Engineer: The target is a MOSC domain-containing protein from Sphingomonadales: MEATVIALASDAIHRVSKIRRDSLRLIAGLGVEADAHAGLTMQHRSRWVKQRTVPNLRQVHLIHGELFEDLAGKGFDVAPAVMGENVTTRGIDLLNLSQGARLRLGGALIEITGLRNPCFKLNQIAPGLMEAVLEKGPGKTLNRKAGIMAIVIESGEVAVGDSITLESTPAIRVPLKPV

The starting antibody Fv, numbered sequentially along each chain, is: VH: QVQLTESGPGLVAPSQSLSITCTVSGFSLTKYQVHWVRQPPGKGLEWLVVILADGSATYNSALKSRLSISKDNSKSQVFLKMNSLQTDDTAMYYCARLNFDTYWGQGTTLTVSS VL: DIELTQSPATLSVTPGDSVSLSCRASQSVNILLHWYQQKSHESPRLLIKYASESVSGIPSRFSGSGSGTDFTLSINSVETEDFGMYFCQQSRTRAVTFGGGTKLEIK

This is the structural model for those sequences.
């Protein structure tokens, strides 16, 4: 099975869910054109850290579409873009990609930076949704299932149905961490 | 390709029990939840119960004392039982998938009459 | 339980008119609100999902809007095949609920 884009979304307004689109323009260094999260930098949102500006490592949010089947069985009704992702995929194991791996999405090239850290705002969508995508693993490890984050390396257009190709990956795999 | 098909007794006397079966194809009961919804003649839709992939269930609170749901994953069947039937339980009974993608069965009519 | 209140109960219109149907939730359902059409003796047919998302095979004259507690289904230029019942349904909770319906009938 070849990896493909099955849904795309963006929103000019900061909110949990995004609006479905037939195509997106990805802009190198910035992210998704006209999306509220586009930019060279972003603010640190931790309550424990004084507010400060850092490089934007969260320019594009991707979720594997196979997650929605798992969630449906657990009683959650979520669809592409509802959890705020820009790109919904099929046929690629996003969570096992290396940090630094590069994916070709249609005409655009992105580099994987880490995991999406789920937040309590997912529970505004449905009670218990954050916990459903943040599972406890062996020991005290947490399995974050709400997708991955990336930066845009080469600008381009991405359309629903476009192929996804792993163009390069680090020689030594670097497991993803929350970014 | 996803299908849900209800089968039931059609006519039942008051105070007896309803047993209806939803047979599914095109998906696994180990991965998807199934809902039961009924519709009295000329009235709206009333949700009854859902059975989740893991076999756990959530019931309509007003009907919980009379409802039970179970399934056989290997036979692709979901079973609904309702006890102490009355004439106002007369309705069309549907099984459905209502999460992410939506699929409805054609329904089975239950008439509760002496 | 999340109660859904639909209004009006009945809309009498002439083919070619444009109409709006309302659904109000007793508490926020975010965008987890869906619209169905039901004709006599048929299963419900999904028209709009997630408040405003189009469904394959549904005419473009059907559109949805809203979020939170207030939702609208719009039908631009009603056609004769559109007459029937319309229901909203929320899926924010496992215990889904349906609105009481709006009947769209010919004037």
């Amino acid at each position: 099975m070849e990896a493909t884009v099955i849904a795309l979304a963006s929103d000019a307004i900061h909110r949990v869910s995004k609006i479905r689109r037939d195509s997106l323009r990805l802009i190198a260094g910035l992210g998704v054109e006209a999306d509220a999260h586009a930019g060279l930098t972003m603010q640190h949102r931790s309550r424990w850290v004084k507010q400060r500006t850092v490089p934007n490592l969260r320019q594009v949010h991707l979720i594997h579409g196979e997650l929605f089947e798992d969630l449906a069985g657990k009683g959650f009704d979520v669809a592409p873009a509802v959890m705020g992702e820009n790109v919904t995929t099929r046929g690629i194991d996003l969570l096992n990609l290396s940090q630094g791996a590069r994916l070709r999405l249609g005409g655009a090239l992105i580099e994987i930076t880490g995991l999406r850290n789920p937040c309590f705002k997912l529970n505004q969508i449905a009670p218990g949704l954050m916990e459903a995508v943040l599972e406890k693993g062996p020991g005290k490890t947490l399995n974050r299932k709400a997708g991955i984050m990336a930066i845009v390396i080469e600008s381009g257009e991405v359309a629903v149905g476009d192929s996804i190709t792993l163009e390069s990956t680090p020689a030594i795999r670097v497991p993803l961490k929350p970014v | 390709q996803v299908q849900l098909t209800e089968s039931g007794p059609g006519l039942v006397a008051p105070s007896q029990s309803l047993s209806i079966t939803c047979t599914v194809s095109g998906f696994s009961l180990t991965k998807y939840q199934v809902h039961w919804v009924r519709q009295p003649p000329g009235k709206g839709l009333e949700w009854l119960v859902v059975i989740l992939a893991d076999g756990s269930a959530t019931y309509n609170s007003a009907l919980k004392s009379r409802l039970s749901i179970s399934k056989d994953n290997s036979k692709s069947q979901v079973f609904l039982k309702m006890n102490s039937l009355q004439t106002d339980d007369t309705a069309m009974y549907y099984c459905a998938r209502l999460n992410f993608d939506t699929y409805w069965g054609q329904g089975t009519t239950l008439t509760v009459s002496s | 339980d999340i109660e859904l209140t639909q209004s009006p109960a009945t809309l009498s219109v002439t083919p070619g008119d444009s109409v709006s149907l309302s659904c109000r939730a007793s508490q926020s359902v975010n965008i987890l609100l869906h619209w169905y059409q039901q004709k006599s003796h048929e299963s419900p047919r999904l028209l709009i999902k997630y408040a405003s998302e189009s469904v394959s095979g549904i005419p473009s004259r059907f559109s949805g809007s809203g979020s939170g507690t207030d939702f609208t289904l719009s039908i631009n230029s009603v056609e004769t095949e559109d007459f029937g019942m319309y229901f909203c349904q929320q899926s924010r909770t496992r215990a889904v609920t349906f609105g009481g319906g709006t009947k769209l009938e010919i004037k």

Analyst: All structures and binding effects here are computed predictions, not experimental measurements.

Engineer: What does light p.Tyr50Phe do? This CDR-L2 tyrosine hydrogen-bonds to target Asp77 and rests against Ala79.

Analyst: It is predicted to improve binding and becomes the reference. Phenylalanine loses the hydrogen bond but touches target Asp77, Val78 and Ala79, suggesting that ring packing matters more than the hydroxyl.

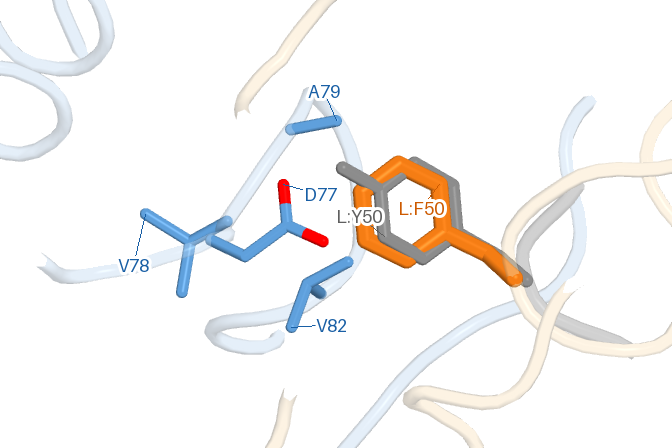
Light p.Tyr50Phe near target Asp77, Val78 and Ala79, with the old side chain gray, the new orange and the target blue. Throughout, dashed lines are the polar contacts of just the one model drawn; the text goes by what most predictions agree on, which may be fewer bonds.

Engineer: And light p.Phe50Tyr/p.Arg92Lys? Besides that ring's contacts, light Arg92 in CDR-L3 hydrogen-bonds to the target's Asn123–Ile125 backbone and lies along Ile125–Pro127.

Analyst: The pair is predicted to impair binding severely. Tyrosine regains its bond, but lysine only grazes the target, and light Leu32 loses Ile125. Lysine may be a poor substitute for arginine's branched hydrogen-bond donor, though the ring changes too.

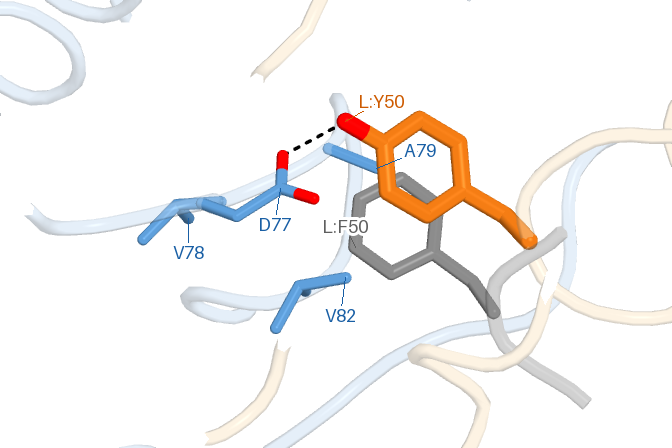
Light p.Phe50Tyr beside target Asp77, Val78, Ala79 and Val82.

Engineer: What about light p.Arg92Ser alone, replacing that same backbone-contacting arginine?

Analyst: Predicted binding is essentially unchanged, so the reference stands. Serine keeps a hydrogen bond to the target's Ile125 backbone; length and positive charge seem dispensable.

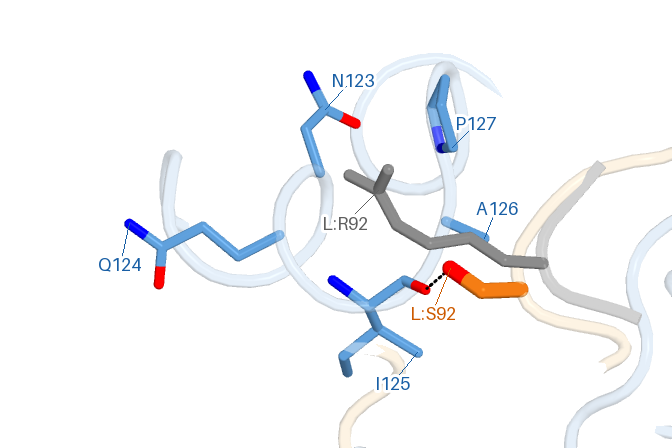
Light p.Arg92Ser along target Asn123 through Pro127.

Engineer: In CDR-H3, heavy p.Phe100Ile replaces a ring touching target Phe68, Glu69 and Ala79, while its backbone bonds to Asp77.

Analyst: The prediction hardly moves. Isoleucine retains target Phe68 and the backbone bond, so a nonaromatic hydrophobe apparently suffices.

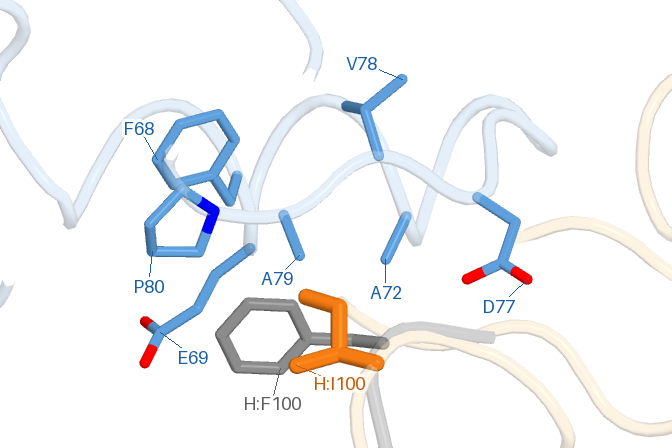
Heavy p.Phe100Ile near target Phe68, Glu69, Asp77 and Ala79.

Engineer: Consider heavy p.Phe100Ser with light p.Ile31Val/p.Leu32Phe/p.Arg92Lys. Heavy Phe100 meets target Phe68; light Ile31 grazes Val82, and light Leu32 and Arg92 contact Ile125.

Analyst: This variant is predicted to impair binding greatly. Its placement on the target is too uncertain to read contacts. Lost hydrophobic bulk, crowding or the lysine could each contribute.

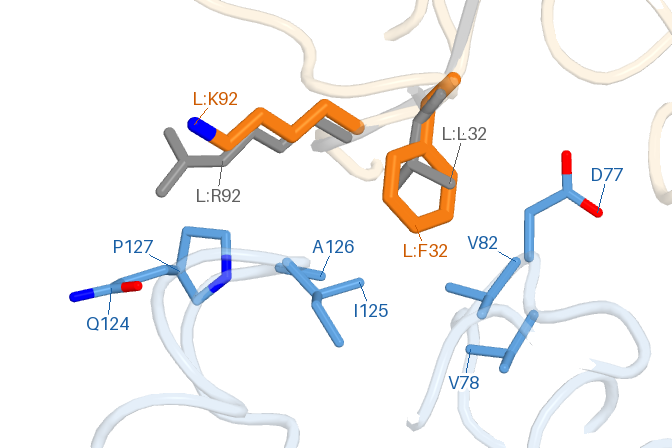
Light p.Leu32Phe/p.Arg92Lys with target Asp77, Val82 and Gln124 through Pro127.

Engineer: How about heavy p.Asn99Ser/light p.Ser91Gly? The asparagine touches target Ala72 and Asp77; the serine hydrogen-bonds to Asp77.

Analyst: Together they are predicted to improve binding, giving a new reference. Heavy Ser99 keeps target Ala72, light Gly91 only brushes Asp77, and heavy Phe100 loses its backbone bond. These losses don't explain the gain; smaller residues might ease crowding around the aspartate.

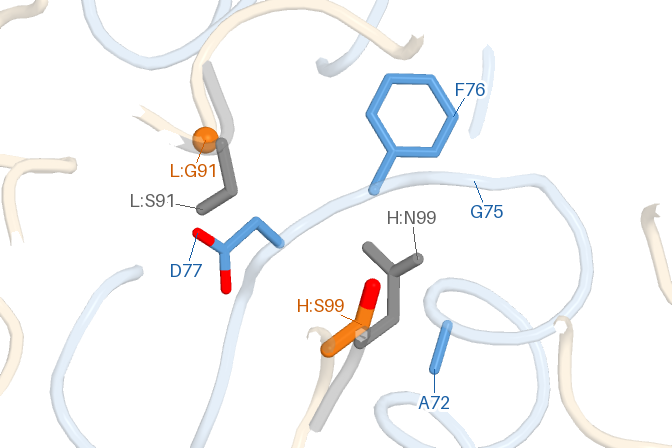
Heavy p.Asn99Ser/light p.Ser91Gly around target Ala72 and Asp77.

Engineer: Next is heavy p.Phe100Tyr/light p.Leu32Gly. The phenylalanine touches target Phe68 and Glu69, the leucine Ile125.

Analyst: No clear change is predicted, and neither is kept. Tyrosine adds target Pro80 and a hydrogen bond to Arg90. Glycine makes no lasting contact, while light Asn30 and Arg92 lose interactions with Ile125. Gains and losses may cancel.

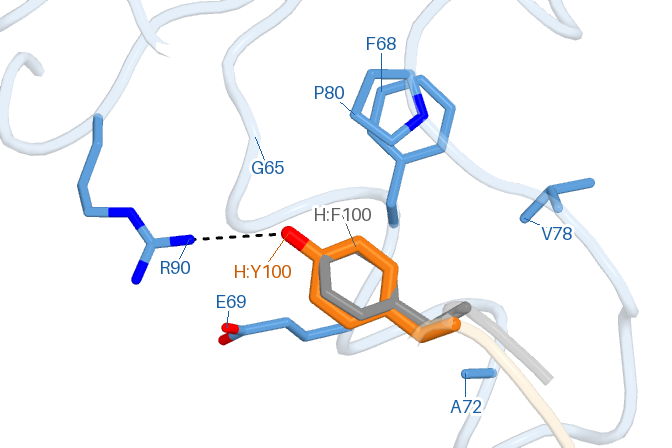
Heavy p.Phe100Tyr among target Phe68, Glu69, Pro80 and Arg90.

Engineer: And heavy p.Ala53Gly/light p.Ile31Leu? The CDR-H2 alanine sits against target Gly73, their backbones hydrogen-bonded; the isoleucine skims Ser17.

Analyst: They are predicted to impair binding. Glycine keeps the bond but loses the packing, and leucine still skims target Ser17. Light Asn30 gains a bond to Ser17, while light Phe50 loses Val82. The missing methyl is a plausible cause, though not isolated.

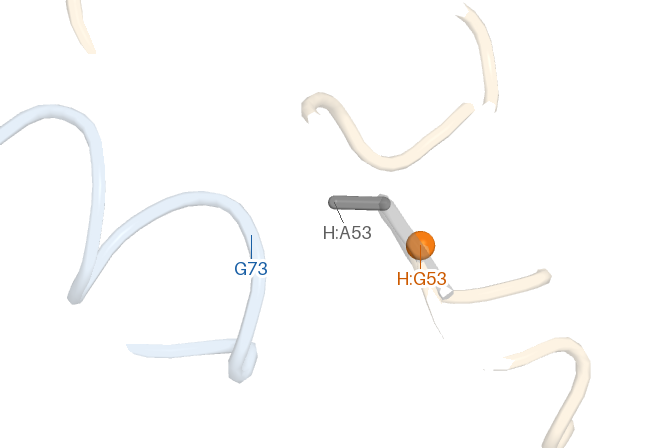
Heavy p.Ala53Gly opposite target Gly73.

Engineer: What of heavy p.Leu52Ile/p.Ser99Thr, where the old residues touch target Lys74 and Ala72, respectively?

Analyst: Predicted binding holds level, leaving the reference in place. Isoleucine keeps target Lys74, threonine shifts to Asp77, and heavy Gln33 gains contact with Gly75. These conservative swaps seem tolerated together.

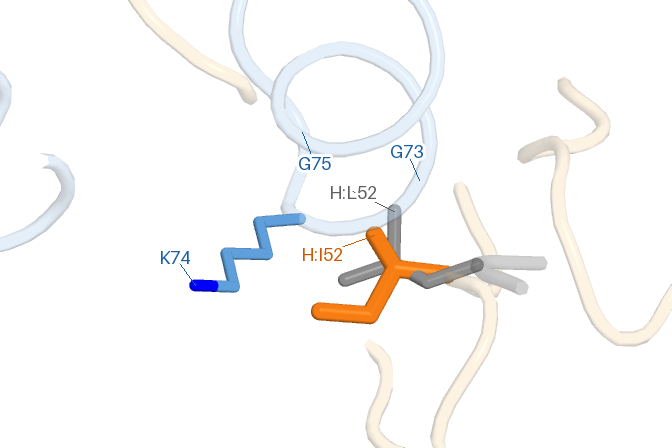
Heavy p.Leu52Ile beside target Gly73, Lys74 and Gly75.

Engineer: How does light p.Phe50Tyr fare alone now? The phenylalanine covers target Asp77, Val78, Ala79 and Val82.

Analyst: It is predicted to be neutral, and phenylalanine stays. Tyrosine regains the bond to target Asp77 but loses Val82. The earlier preference for phenylalanine apparently depends on surrounding residues.

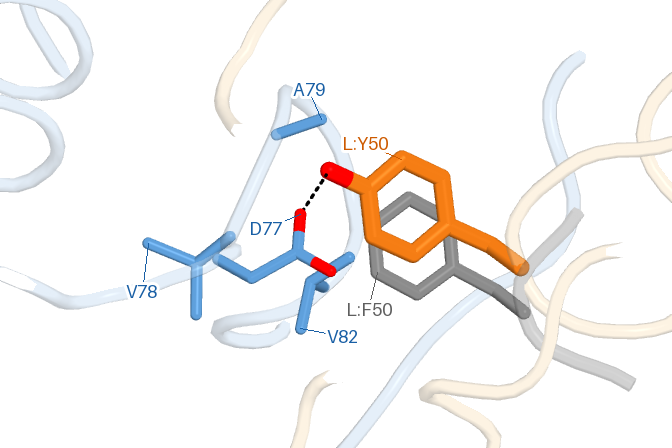
Light p.Phe50Tyr facing target Asp77, Val78, Ala79 and Val82.

Engineer: And light p.Ile31Val, where the CDR-L1 isoleucine just reaches target Ser17?

Analyst: It makes no appreciable predicted difference. Valine grazes target Ser17 and Val82, probably too peripherally to matter.

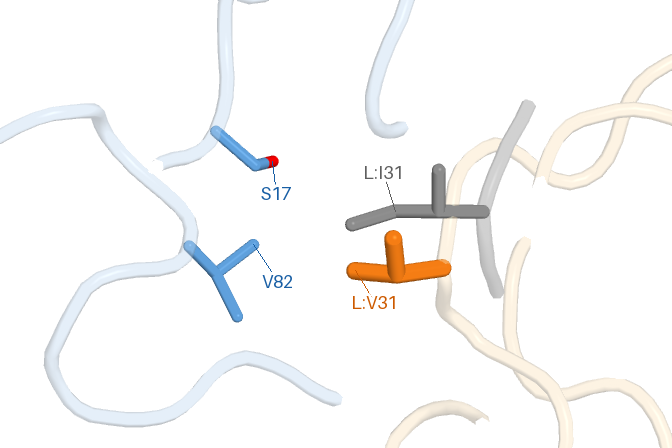
Light p.Ile31Val near target Ser17 and Val82.

Engineer: Take heavy p.Phe100Ile with light p.Asn30Ser/p.Phe50Tyr/p.Arg92Ser. Heavy Phe100 touches target Phe68 and Glu69, light Phe50 the Asp77 loop, and light Asn30 and Arg92 the Ile125 loop.

Analyst: The combination is predicted to improve binding and becomes the reference. Heavy Ile100 adds target Ala72, light Ser30 keeps Ile125, light Tyr50 bonds to Asp77, and light Ser92 bonds to the Ile125 backbone. Compact side chains may fit better together. All but p.Asn30Ser were neutral alone in earlier variants, but that doesn't establish it as the cause.

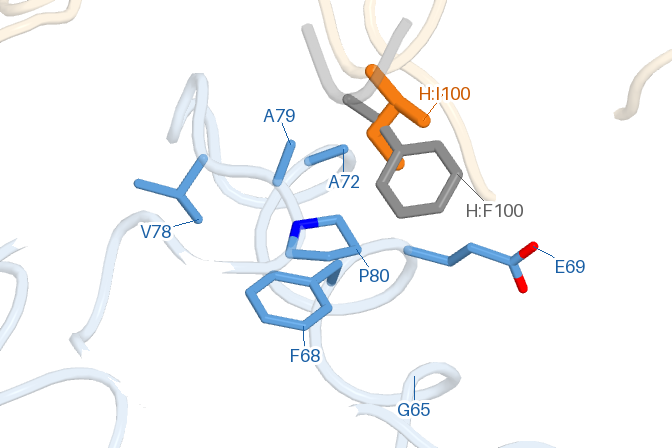
Heavy p.Phe100Ile against target Phe68, Glu69 and Ala72.

Engineer: What follows from light p.Gly91Ser/p.Ser92His? The glycine brushes target Asp77; the serine bonds to the Ile125 backbone.

Analyst: The predicted effect is negligible, so neither is retained. Light Ser91 and the heavy Ile100 backbone bond to target Asp77. Histidine keeps the Ile125 bond and, with light Thr93, reaches Pro127. The new bonds may merely repay the cost of displacing water.

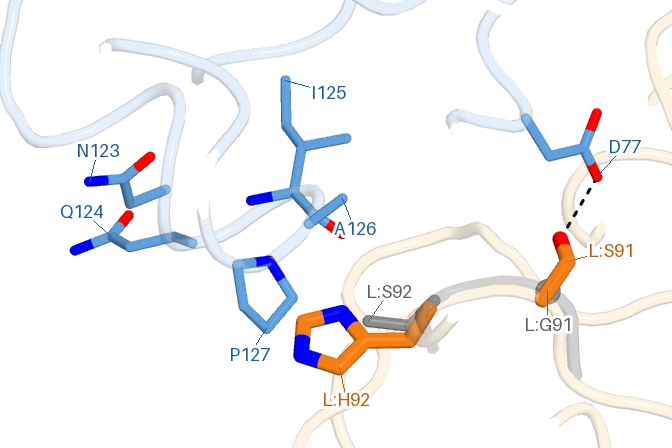
Light p.Gly91Ser/p.Ser92His near target Asp77, Ile125 and Pro127.

Engineer: And light p.Tyr50Trp? The tyrosine bonds to target Asp77 and covers Ala79 and Val82.

Analyst: Tryptophan is predicted to impair binding. It still bonds to target Asp77, but its packing shifts to Val78, Ala79 and Pro80, and light Ile31 trades Ser17 for Val82. The larger ring probably fits less well.

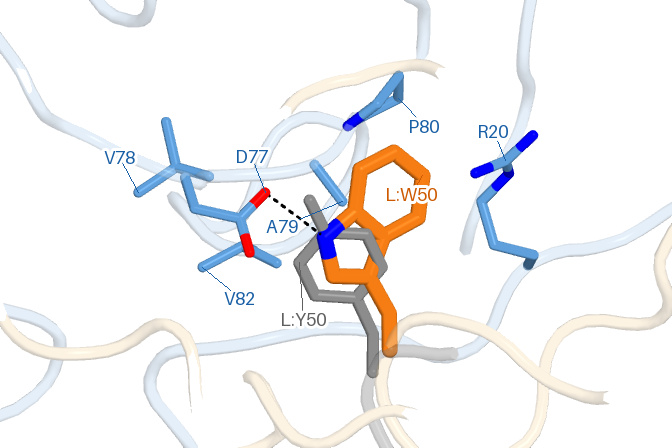
Light p.Tyr50Trp near target Asp77 through Pro80 and Val82.

Engineer: What about light p.Tyr50Ser, removing that ring from target Asp77, Ala79 and Val82?

Analyst: Serine is also predicted to impair binding. It has no persistent target contact, though light Leu32 now touches Asp77. It is presumably too short to cover this patch.

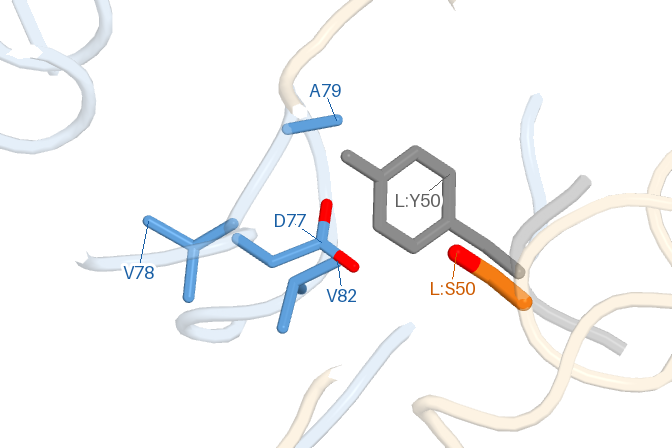
Light p.Tyr50Ser opposite target Asp77, Val78, Ala79 and Val82.

Engineer: And light p.Ser30Asp/p.Gly91Gln? The serine touches target Ile125, and the glycine lies close to Asp77.

Analyst: These mutations are predicted to impair binding sharply. Aspartate keeps target Ile125 and bonds to Ser17, glutamine presses against Asp77, and light Ser92 loses its Ile125 backbone bond. Crowding by glutamine or charge beside hydrophobic Ile125 could be responsible.

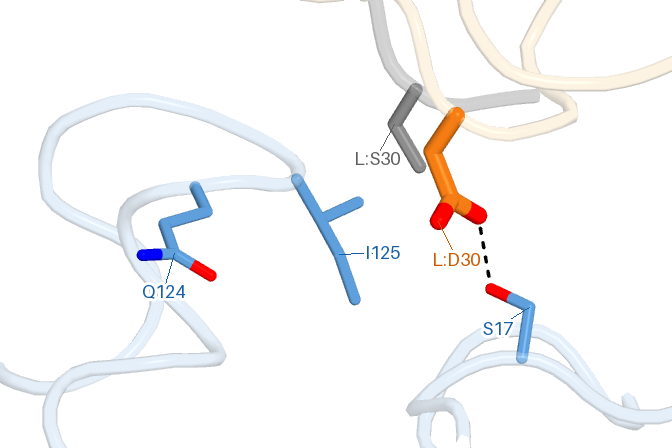
Light p.Ser30Asp near target Ser17, Gln124 and Ile125.

Engineer: Which design is best overall?

Analyst: The standing reference, with heavy p.Asn99Ser/p.Phe100Ile and light p.Asn30Ser/p.Ser91Gly/p.Arg92Ser, and tyrosine restored at light 50. It is predicted to bind far better than the start, with a confidently modelled interface: VH: QVQLTESGPGLVAPSQSLSITCTVSGFSLTKYQVHWVRQPPGKGLEWLVVILADGSATYNSALKSRLSISKDNSKSQVFLKMNSLQTDDTAMYYCARLSIDTYWGQGTTLTVSS VL: DIELTQSPATLSVTPGDSVSLSCRASQSVSILLHWYQQKSHESPRLLIKYASESVSGIPSRFSGSGSGTDFTLSINSVETEDFGMYFCQQGSTRAVTFGGGTKLEIK

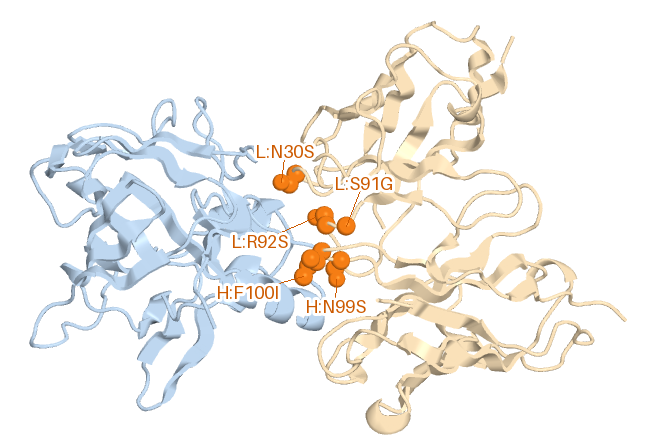
The final complex, target pale blue and binder pale orange, with side chains that differ from the start as orange spheres.

Engineer: So what does this target want from a binder?

Analyst: Around the target's Asp77 loop, the predictions favor phenylalanine or tyrosine at light 50 and small residues at light 91 and heavy 99. Against the target's Phe68 helix, they favor a sizeable hydrophobe at heavy 100, with heavy Ala53 meeting Gly73 nearby. At target Ile125, they favor light Ser30 and Leu32, plus a backbone hydrogen bond from light 92, where serine suffices.

Never mutated, light His34 bonds to target Asp77, light Glu53 forms a salt bridge with Arg20, and light Arg94 bonds to the Lys74 backbone.

The predictions argue against tryptophan or serine at light 50. Light Lys92, Asp30, Gln91, Leu31 and Phe32, and heavy Gly53 and Ser100, are suspect, but appear only in combinations. Extra hydrogen bonds alone are no guarantee of better predicted binding.